User: The target is a PaaI family thioesterase from Bacteria, and the binder is a nanobody.
Target sequence: MDGLEFLRSIADGRSPQAPISLTLGFTLVSADPGTVVFEAETGEHLYNPMGTVHGGYFATLLDSALGCAVMSRLREGMAYATAQLNVNLLRPATEATGRLRVVGTAIHIGRTLGTAEAQVVGAHDGKLYAHGTTTCSIFPLQAS
Starting nanobody sequence: EVQLVESGGGLVQAGGSLRLSCVASGITFGNTAMAWYRQPPGNERDWVATIINKVKFYADSVKGRFTVSRDNAKNTLYLQMNSLEPEDTATYYCWDLIRDIWGQGTLVTVSS

Co-folded model of the target and the binder:
Amino acid sequence: MDGLEFLRSIADGRSPQAPISLTLGFTLVSADPGTVVFEAETGEHLYNPMGTVHGGYFATLLDSALGCAVMSRLREGMAYATAQLNVNLLRPATEATGRLRVVGTAIHIGRTLGTAEAQVVGAHDGKLYAHGTTTCSIFPLQAS
Amino acid sequence: EVQLVESGGGLVQAGGSLRLSCVASGITFGNTAMAWYRQPPGNERDWVATIINKVKFYADSVKGRFTVSRDNAKNTLYLQMNSLEPEDTATYYCWDLIRDIWGQGTLVTVSS
Repeated sequence: MDGLEFLRSIADGRSPQAPISLTLGFTLVSADPGTVVFEAETGEHLYNPMGTVHGGYFATLLDSALGCAVMSRLREGMAYATAQLNVNLLRPATEATGRLRVVGTAIHIGRTLGTAEAQVVGAHDGKLYAHGTTTCSIFPLQAS
Repeated sequence: EVQLVESGGGLVQAGGSLRLSCVASGITFGNTAMAWYRQPPGNERDWVATIINKVKFYADSVKGRFTVSRDNAKNTLYLQMNSLEPEDTATYYCWDLIRDIWGQGTLVTVSS
């Protein structure tokens, strides 16, 4: 099973969503070569002490979309590991913001390195809340 | 200087169609996030559609009737509007979400 087929199995409900996704309230909803989409909730359980959605939640959303965008281009037997995550937080969100949509897009997939970008937009207002980039190492899964 | 210029607005009868264009100068779109918003007379701007890479999102009020698209070779964002209703009357703006740049707008009037 290559990376894209695995991601599609999650998006189609044939495989479980990642545990962190279930814990925080976001889900992978589609995957294509080099492109993934998540939907994510907002709510008070995600707040910082000042009453807005924690910046770390946005970082988690971006990291998930960034890594999956890379994974969607990987051949069977290959894995990735995040080496760099860059996050820009542009707009605060609250429960009133409603759902968020996260789009990850692969930029470069080489033999040993992959890069991607991602954006978080509001499902109701269309506004940009956060965006970021990743560099991932790419390596074979070794069977002993 | 980066500029976004909308065109294609005008007067159209209900049920008709119209295609808006937004041409960028001073930048290349690439896979950047772009959106269409509209401001009905006397009201706030409402979100219409967003395109990120090839992924498209729509407001409920326009879903199934409007299509956003992009031609990177022409550095142009499009909004195809079908089955227009009087409630679609507004000034339509394109927006580069990353650079936070708006166009000047193009007026669409839908008559009964």
Everything said here about structure or binding comes from computer prediction, not from measurement. The first step makes two mutations in the nanobody, I52L in CDR2 and L97F in CDR3. How does the pair fare?

Model: The predicted effect is strongly negative, so the start remains the running best. There, Ile52 packs against the target's Val103, Gln119 and Val121, and Leu97 against its Leu128. With both mutations, the model finds no reliable way to place the nanobody. Phe is bulkier than Leu, which may matter at position 97, but the pair can't be separated.

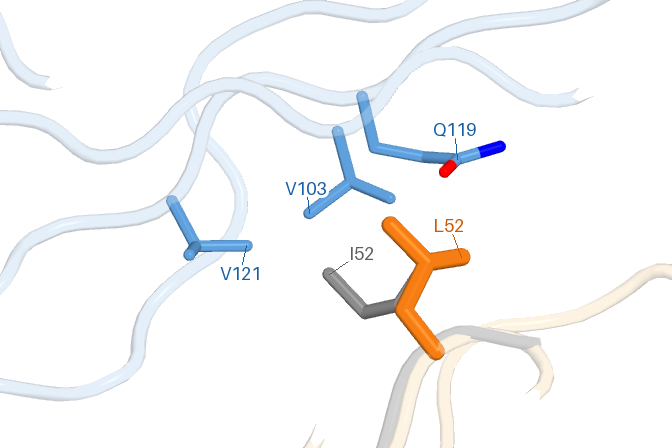
Close-up of I52L, with the old side chain in gray, the new one in orange and the target's Val103, Gln119 and Val121 in blue. Throughout, dashed lines are the polar contacts of just the one model drawn; the description keeps to bonds found in a majority of the models.

User: The next step combines A33V in CDR1 with N53P in CDR2. What happens?

Model: It comes out far behind in the prediction, and the running best stays. Ala33 has no steady contact with the target, whereas Asn53 hydrogen-bonds to the target's Thr35 and packs on Thr105. The variant has no dependable pose. Pro has no polar side-chain group to replace Asn's hydrogen bond, a likely part of the loss.

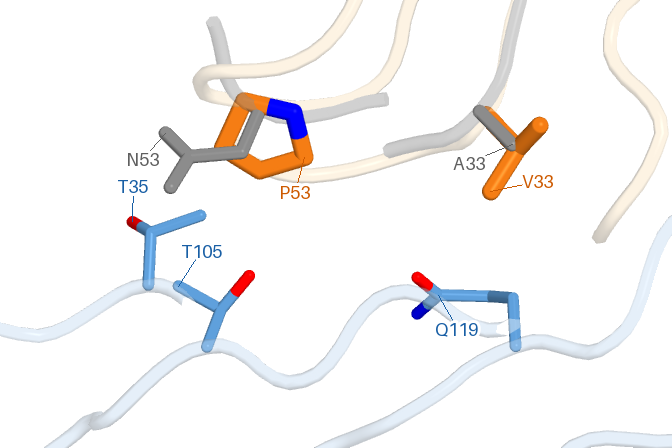
Close-up of N53P and A33V, with the target's Thr35, Thr105 and Gln119.

User: Suppose position 53 stays polar: N53S, together with T50E, also in CDR2?

Model: This is much inferior by the score, so it is not carried forward. Thr50 only grazes the target's Gly126, while Asn53 makes the contacts with Thr35 and Thr105 just described. Again the predicted placement is lost. Ser is polar but shorter than Asn, so it may not reach as well; the added charge of Glu50 could equally be to blame.

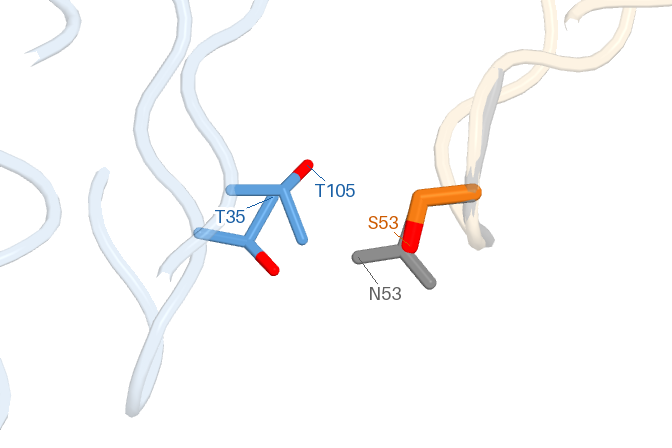
Close-up of N53S, with the target's Thr35 and Thr105.

User: Now two CDR1 mutations, F29S and N31R. Does the prediction shift?

Model: Hardly at all: the predicted effect is neutral, and the running best is kept. Phe29 has no steady contact before the change, nor does Ser29 after it. Asn31 lightly touches the target's Thr105 and Glu117, and Arg31 gives up even that. Such slight contacts probably contribute little.

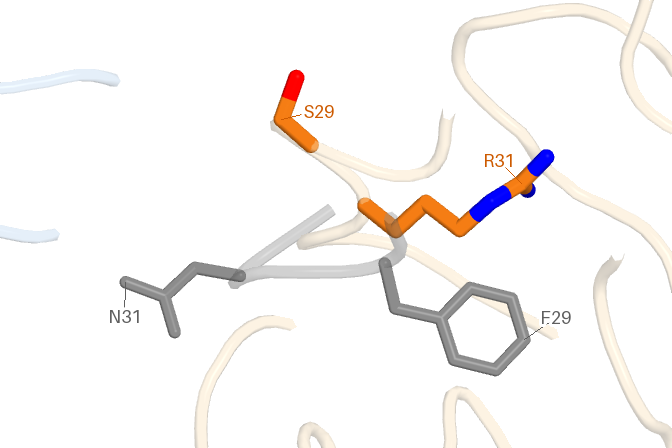
Close-up of N31R and F29S, with no target residue near enough to be drawn.

User: Next, A33I in CDR1 and N53H in CDR2. Better or worse?

Model: Worse: the modelled interaction gets weaker, though a confident pose survives, and the running best stands. Ile33 gains packing on the target's Gln119 and Leu128. His53 still packs on Thr105, but trades the hydrogen bond to Thr35 for one to Glu117. With contacts both gained and lost, the list alone doesn't explain the drop.

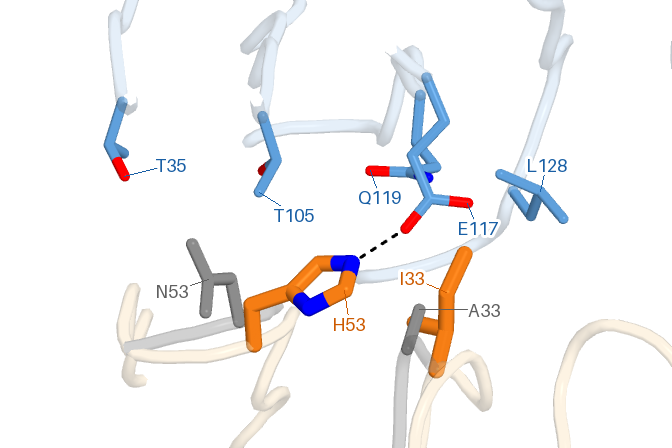
Close-up of N53H and A33I, with the target's Thr35, Thr105, Glu117, Gln119 and Leu128.

User: Then two CDR2 mutations, I52A and F57I?

Model: The pair is expected to reduce affinity greatly, and it is dropped. Ile52 covers the target's Val103, Gln119 and Val121; Phe57 packs on Val37, Arg101, Val103 and Val121. The variant gives no trustworthy pose. Ala is much smaller than Ile, and Ile lacks the aromatic ring of Phe, so this hydrophobic patch is probably less well filled.

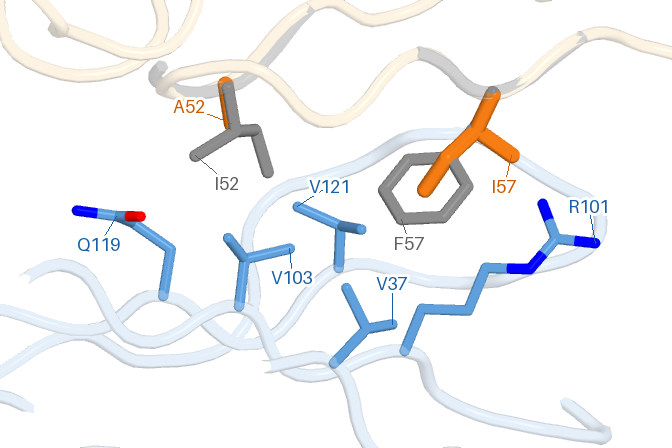
Close-up of F57I and I52A, with the target's Val37, Arg101, Val103, Gln119 and Val121.

User: What about I52P in CDR2, with L97F in CDR3?

Model: By the score it is far inferior to the running best, which doesn't change. The contacts at stake are those of Ile52 with the target's Val103, Gln119 and Val121, and of Leu97 with Leu128. No stable arrangement is predicted. Pro offers less hydrophobic bulk than Ile, one possible reason, but L97F may share the blame.

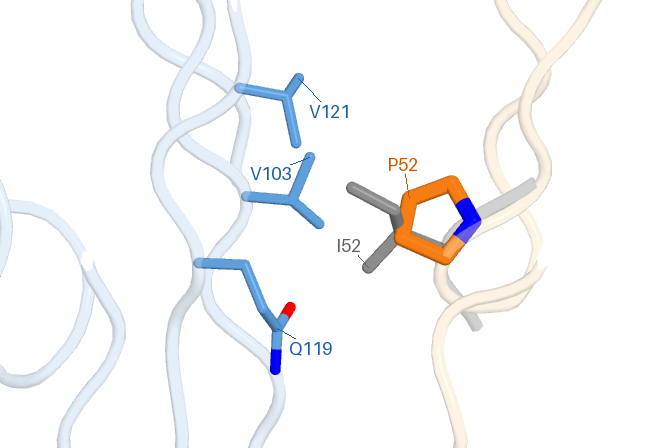
Close-up of I52P, with the target's Val103, Gln119 and Val121.

User: And T50E with V55F, both in CDR2?

Model: The modelled interaction gets much weaker, and the running best remains. Val55 packs on the target's Val37 and Val103, while Thr50 merely skims Gly126. The model can't place the variant with confidence. Phe is hydrophobic like Val but far larger, so it may not fit the space Val55 occupies. Glu50's charge is a second suspect.

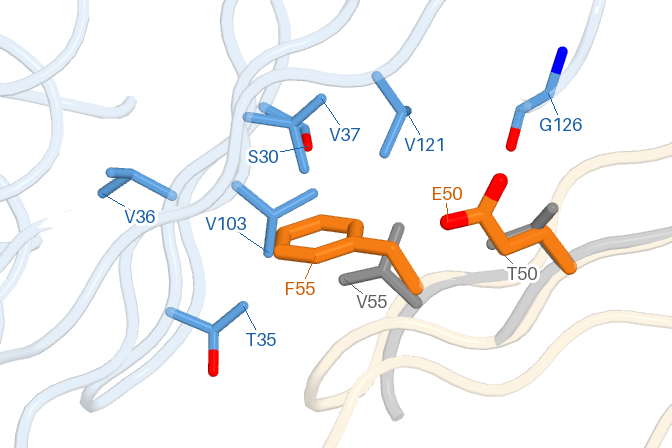
Close-up of V55F and T50E, with the target's Ser30, Thr35, Val36, Val37, Val103, Val121 and Gly126.

User: The next step takes T32S in CDR1 and R99K in CDR3. Any effect?

Model: Yes, it comes out ahead in the prediction, and both mutations enter the running best. Neither position has a steady contact with the target, before or after. Both swaps are conservative, one small hydroxyl residue for another and one positive charge for another. The contacts don't show where the gain comes from.

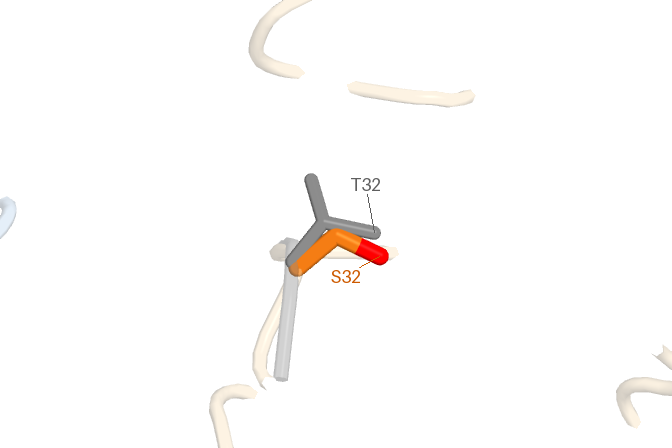
Close-up of T32S, with no target residue near enough to be drawn.

User: From that design, N31S in CDR1 and K54T in CDR2?

Model: The predicted effect is positive, so Ser31 and Thr54 are carried forward too. Neither touches the target steadily, and Asn31 only brushed it. The changes appear nearby: Ser32 now hydrogen-bonds to the target's Glu117 and Gln119, and Asn53 gives up Thr35 for Glu117. Ile98 loses Leu128 but keeps His131. The added polar contacts may explain the gain, though not which mutation brings it.

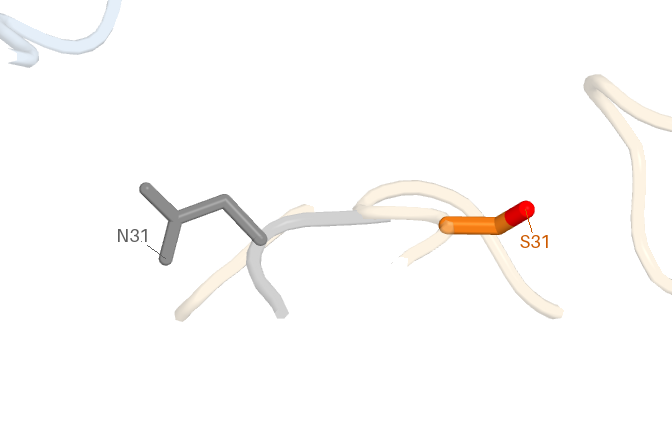
Close-up of N31S, with no target residue near enough to be drawn.

User: Two CDR2 mutations to Ile come next, N53I and V55I. How do they do?

Model: Badly: they are expected to reduce affinity by a large margin, and the running best holds. Asn53 now hydrogen-bonds to the target's Thr105 and Glu117, and Val55 packs on Val37 and Val103. The pair leaves no convincing pose. Ile53 can't make side-chain hydrogen bonds, which probably hurts, though Ile55 is also larger than Val.

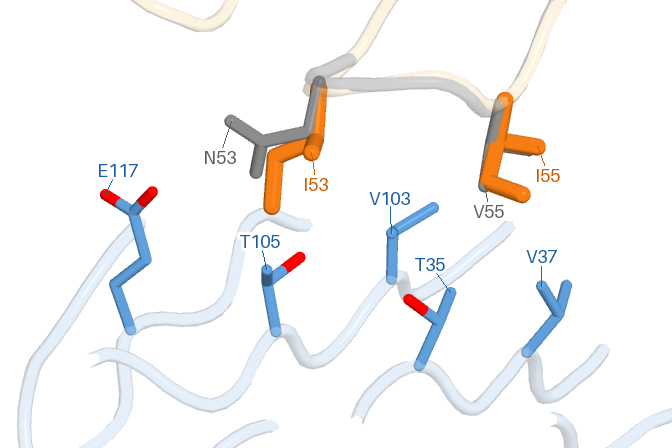
Close-up of V55I and N53I, with the target's Thr35, Val37, Val103, Thr105 and Glu117.

User: S32D in CDR1 with V55Y in CDR2?

Model: This falls far behind in the prediction and is set aside. Ser32 bonds to the target's Glu117 and Gln119, and Val55 sits against Val37 and Val103. With the pair, the predicted interface is no longer dependable. Asp32 would bring a negative charge close to the negative Glu117, a plausible source of repulsion, but the much larger Tyr55 can't be excluded.

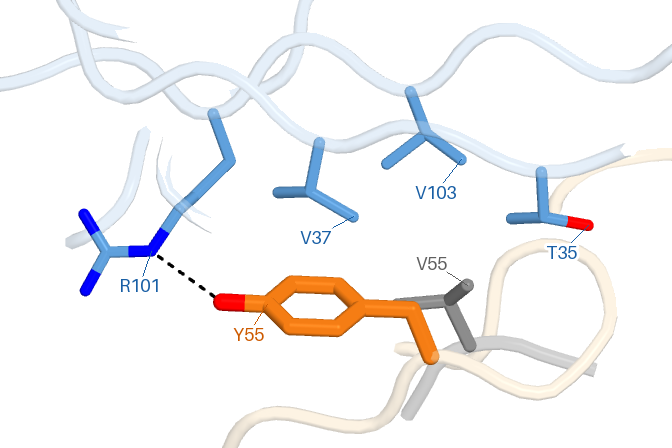
Close-up of V55Y, with the target's Thr35, Val37, Arg101 and Val103.

User: N53K and F57Q, both in CDR2?

Model: The predicted effect is strongly negative, and the running best is unchanged. Asn53 holds the target's Thr105 and Glu117, while Phe57 packs on Arg101, Val103 and Val121. Neither set of contacts can be relied on in the variant. Gln is polar and has no ring, so it probably suits the two valines poorly. What Lys53 does by itself is unknown.

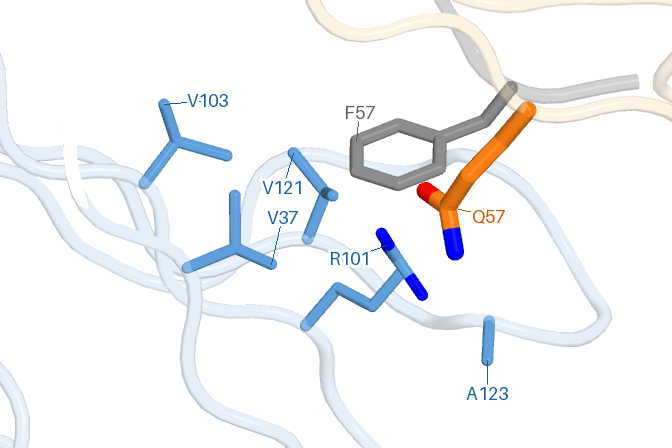
Close-up of F57Q, with the target's Val37, Arg101, Val103, Val121 and Ala123.

User: Would hydrophobic replacements do: F57L in CDR2 and L97V in CDR3?

Model: Not in this pairing, which is greatly inferior by the score; the running best stays. Phe57 packs on the target's Arg101, Val103 and Val121, and Leu97 on Leu128. The model again commits to no pose. Leu57 is hydrophobic but not aromatic, and Val97 is smaller than Leu, so either could leave its contact underfilled.

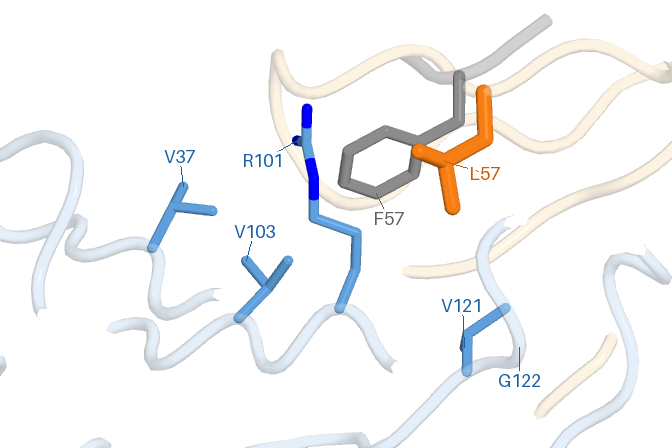
Close-up of F57L, with the target's Val37, Arg101, Val103, Val121 and Gly122.

User: Back to CDR1, with F29S and G30L?

Model: The pair is superior by the score, and Ser29 and Leu30 join the running best. Neither residue has a steady contact with the target, before or after. The contacts therefore offer no explanation. An effect within the nanobody itself is possible, but nothing here shows it.

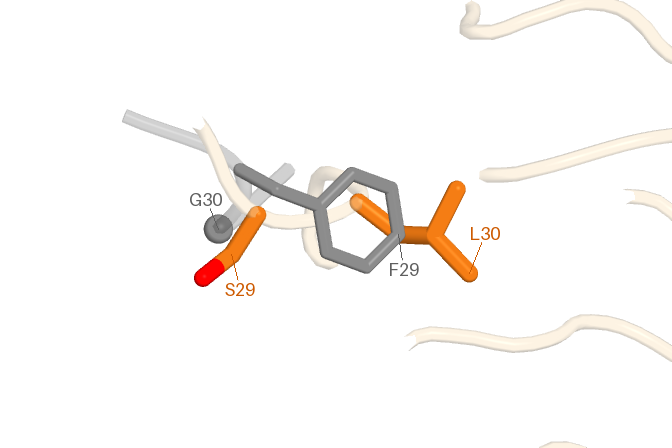
Close-up of F29S and G30L, with no target residue near enough to be drawn.

User: Two close relatives in CDR3: L97I and I98V?

Model: Even so, the modelled interaction gets far weaker, and the mutations are not kept. Leu97 packs on the target's Leu128 and Ile98 on His131. The variant has no pose worth trusting. Ile is as hydrophobic and about as large as Leu, so shape may matter here, but the contacts can't settle it.

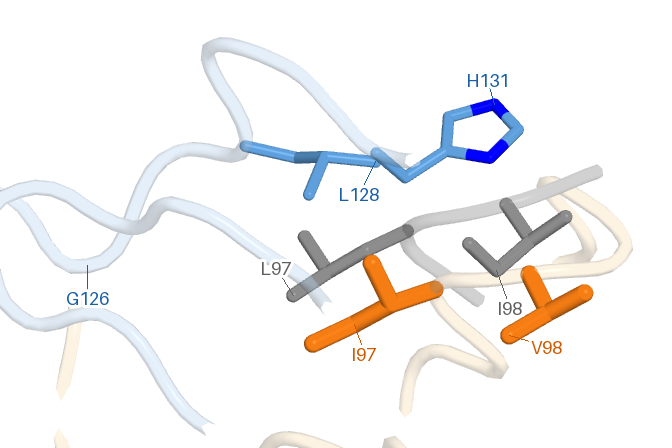
Close-up of L97I and I98V, with the target's Gly126, Leu128 and His131.

User: I52S in CDR2 with L97V in CDR3?

Model: Affinity is expected to drop sharply, and the running best survives. This time the nanobody is placed differently on the target. Ser52 packs on Thr105 instead of Val103, Gln119 and Val121. Val97 leaves Leu128, packs on Val103 and hydrogen-bonds to Arg101 through its backbone. Small, polar Ser probably can't replace Ile's hydrophobic packing.

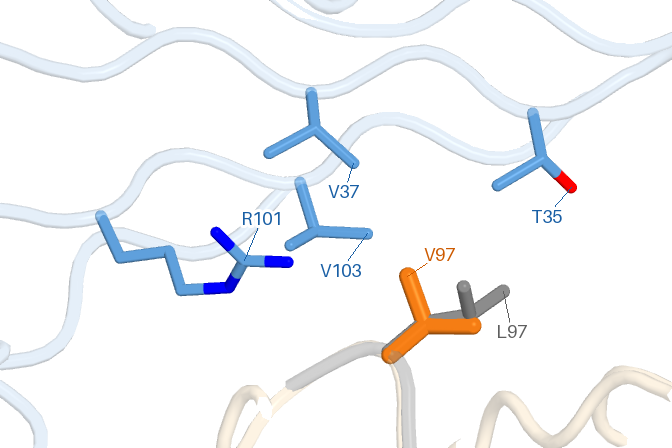
Close-up of L97V, with the target's Thr35, Val37, Arg101 and Val103.

User: And S32T in CDR1 with F57W in CDR2?

Model: It ranks behind the running best in the prediction, a plain loss rather than a collapse, and is not adopted. Thr32 keeps the hydrogen bond to the target's Glu117 but loses the one to Gln119. Trp57 packs on Val37, Arg101 and Val103, no longer on Val121. Asn53 returns to Thr35, losing its bonds to Thr105 and Glu117. Those lost contacts may account for the drop.

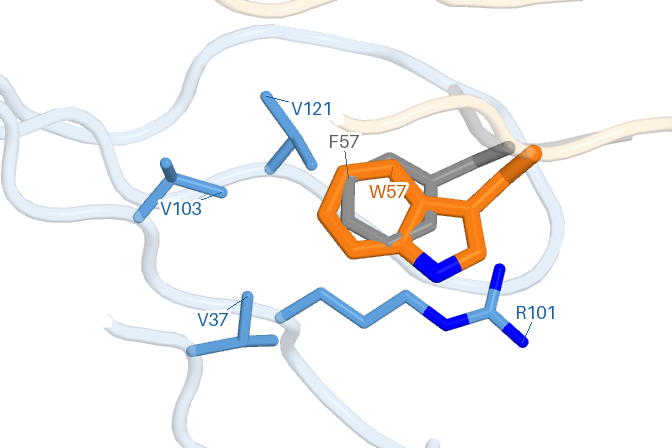
Close-up of F57W, with the target's Val37, Arg101, Val103 and Val121.

User: Which design is the overall best, then?

Model: It is the running best from the F29S and G30L step, which also carries T32S, R99K, N31S and K54T. It is predicted to be far better than the start.
Final nanobody sequence: EVQLVESGGGLVQAGGSLRLSCVASGITSLSSAMAWYRQPPGNERDWVATIINTVKFYADSVKGRFTVSRDNAKNTLYLQMNSLEPEDTATYYCWDLIKDIWGQGTLVTVSS

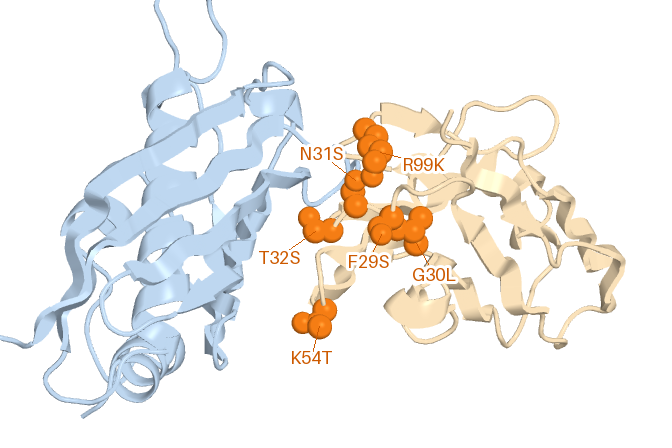
The whole final complex, with the target in pale blue, the nanobody in pale orange and the side chains that differ from the start as orange spheres.

User: So what does this target want from a binder?

Model: The predictions favor a hydrophobic CDR2 core set against the target's strands. Ile52 and Val55 are best kept: every replacement tried, smaller or similar at 52 and larger at 55, came with a large loss. Position 57 favors an aromatic side chain; Trp cost less than Ile, Leu or Gln, though its partner mutation differed.

Position 53 favors Asn, which can hydrogen-bond to Thr35, or to Thr105 and Glu117. Position 32 favors a small hydroxyl side chain, with Ser ahead of Thr; a negative charge facing Glu117 looks risky.

In CDR3, Leu97 against Leu128 is worth keeping, since Phe, Val and Ile all came with large losses. Ile98 packs on His131, and Trp95 on Arg91 and Lys127. In the framework, Tyr37 hydrogen-bonds to the backbone of Asp125, and Trp47 packs on His124, Asp125 and Gly126. Trp95, Tyr37 and Trp47 were never varied.

The gains came from CDR1 and from positions 54 and 99, mostly without direct contacts, so those are reasonable places to explore. Since all these mutations came in pairs, each single-position lesson remains tentative.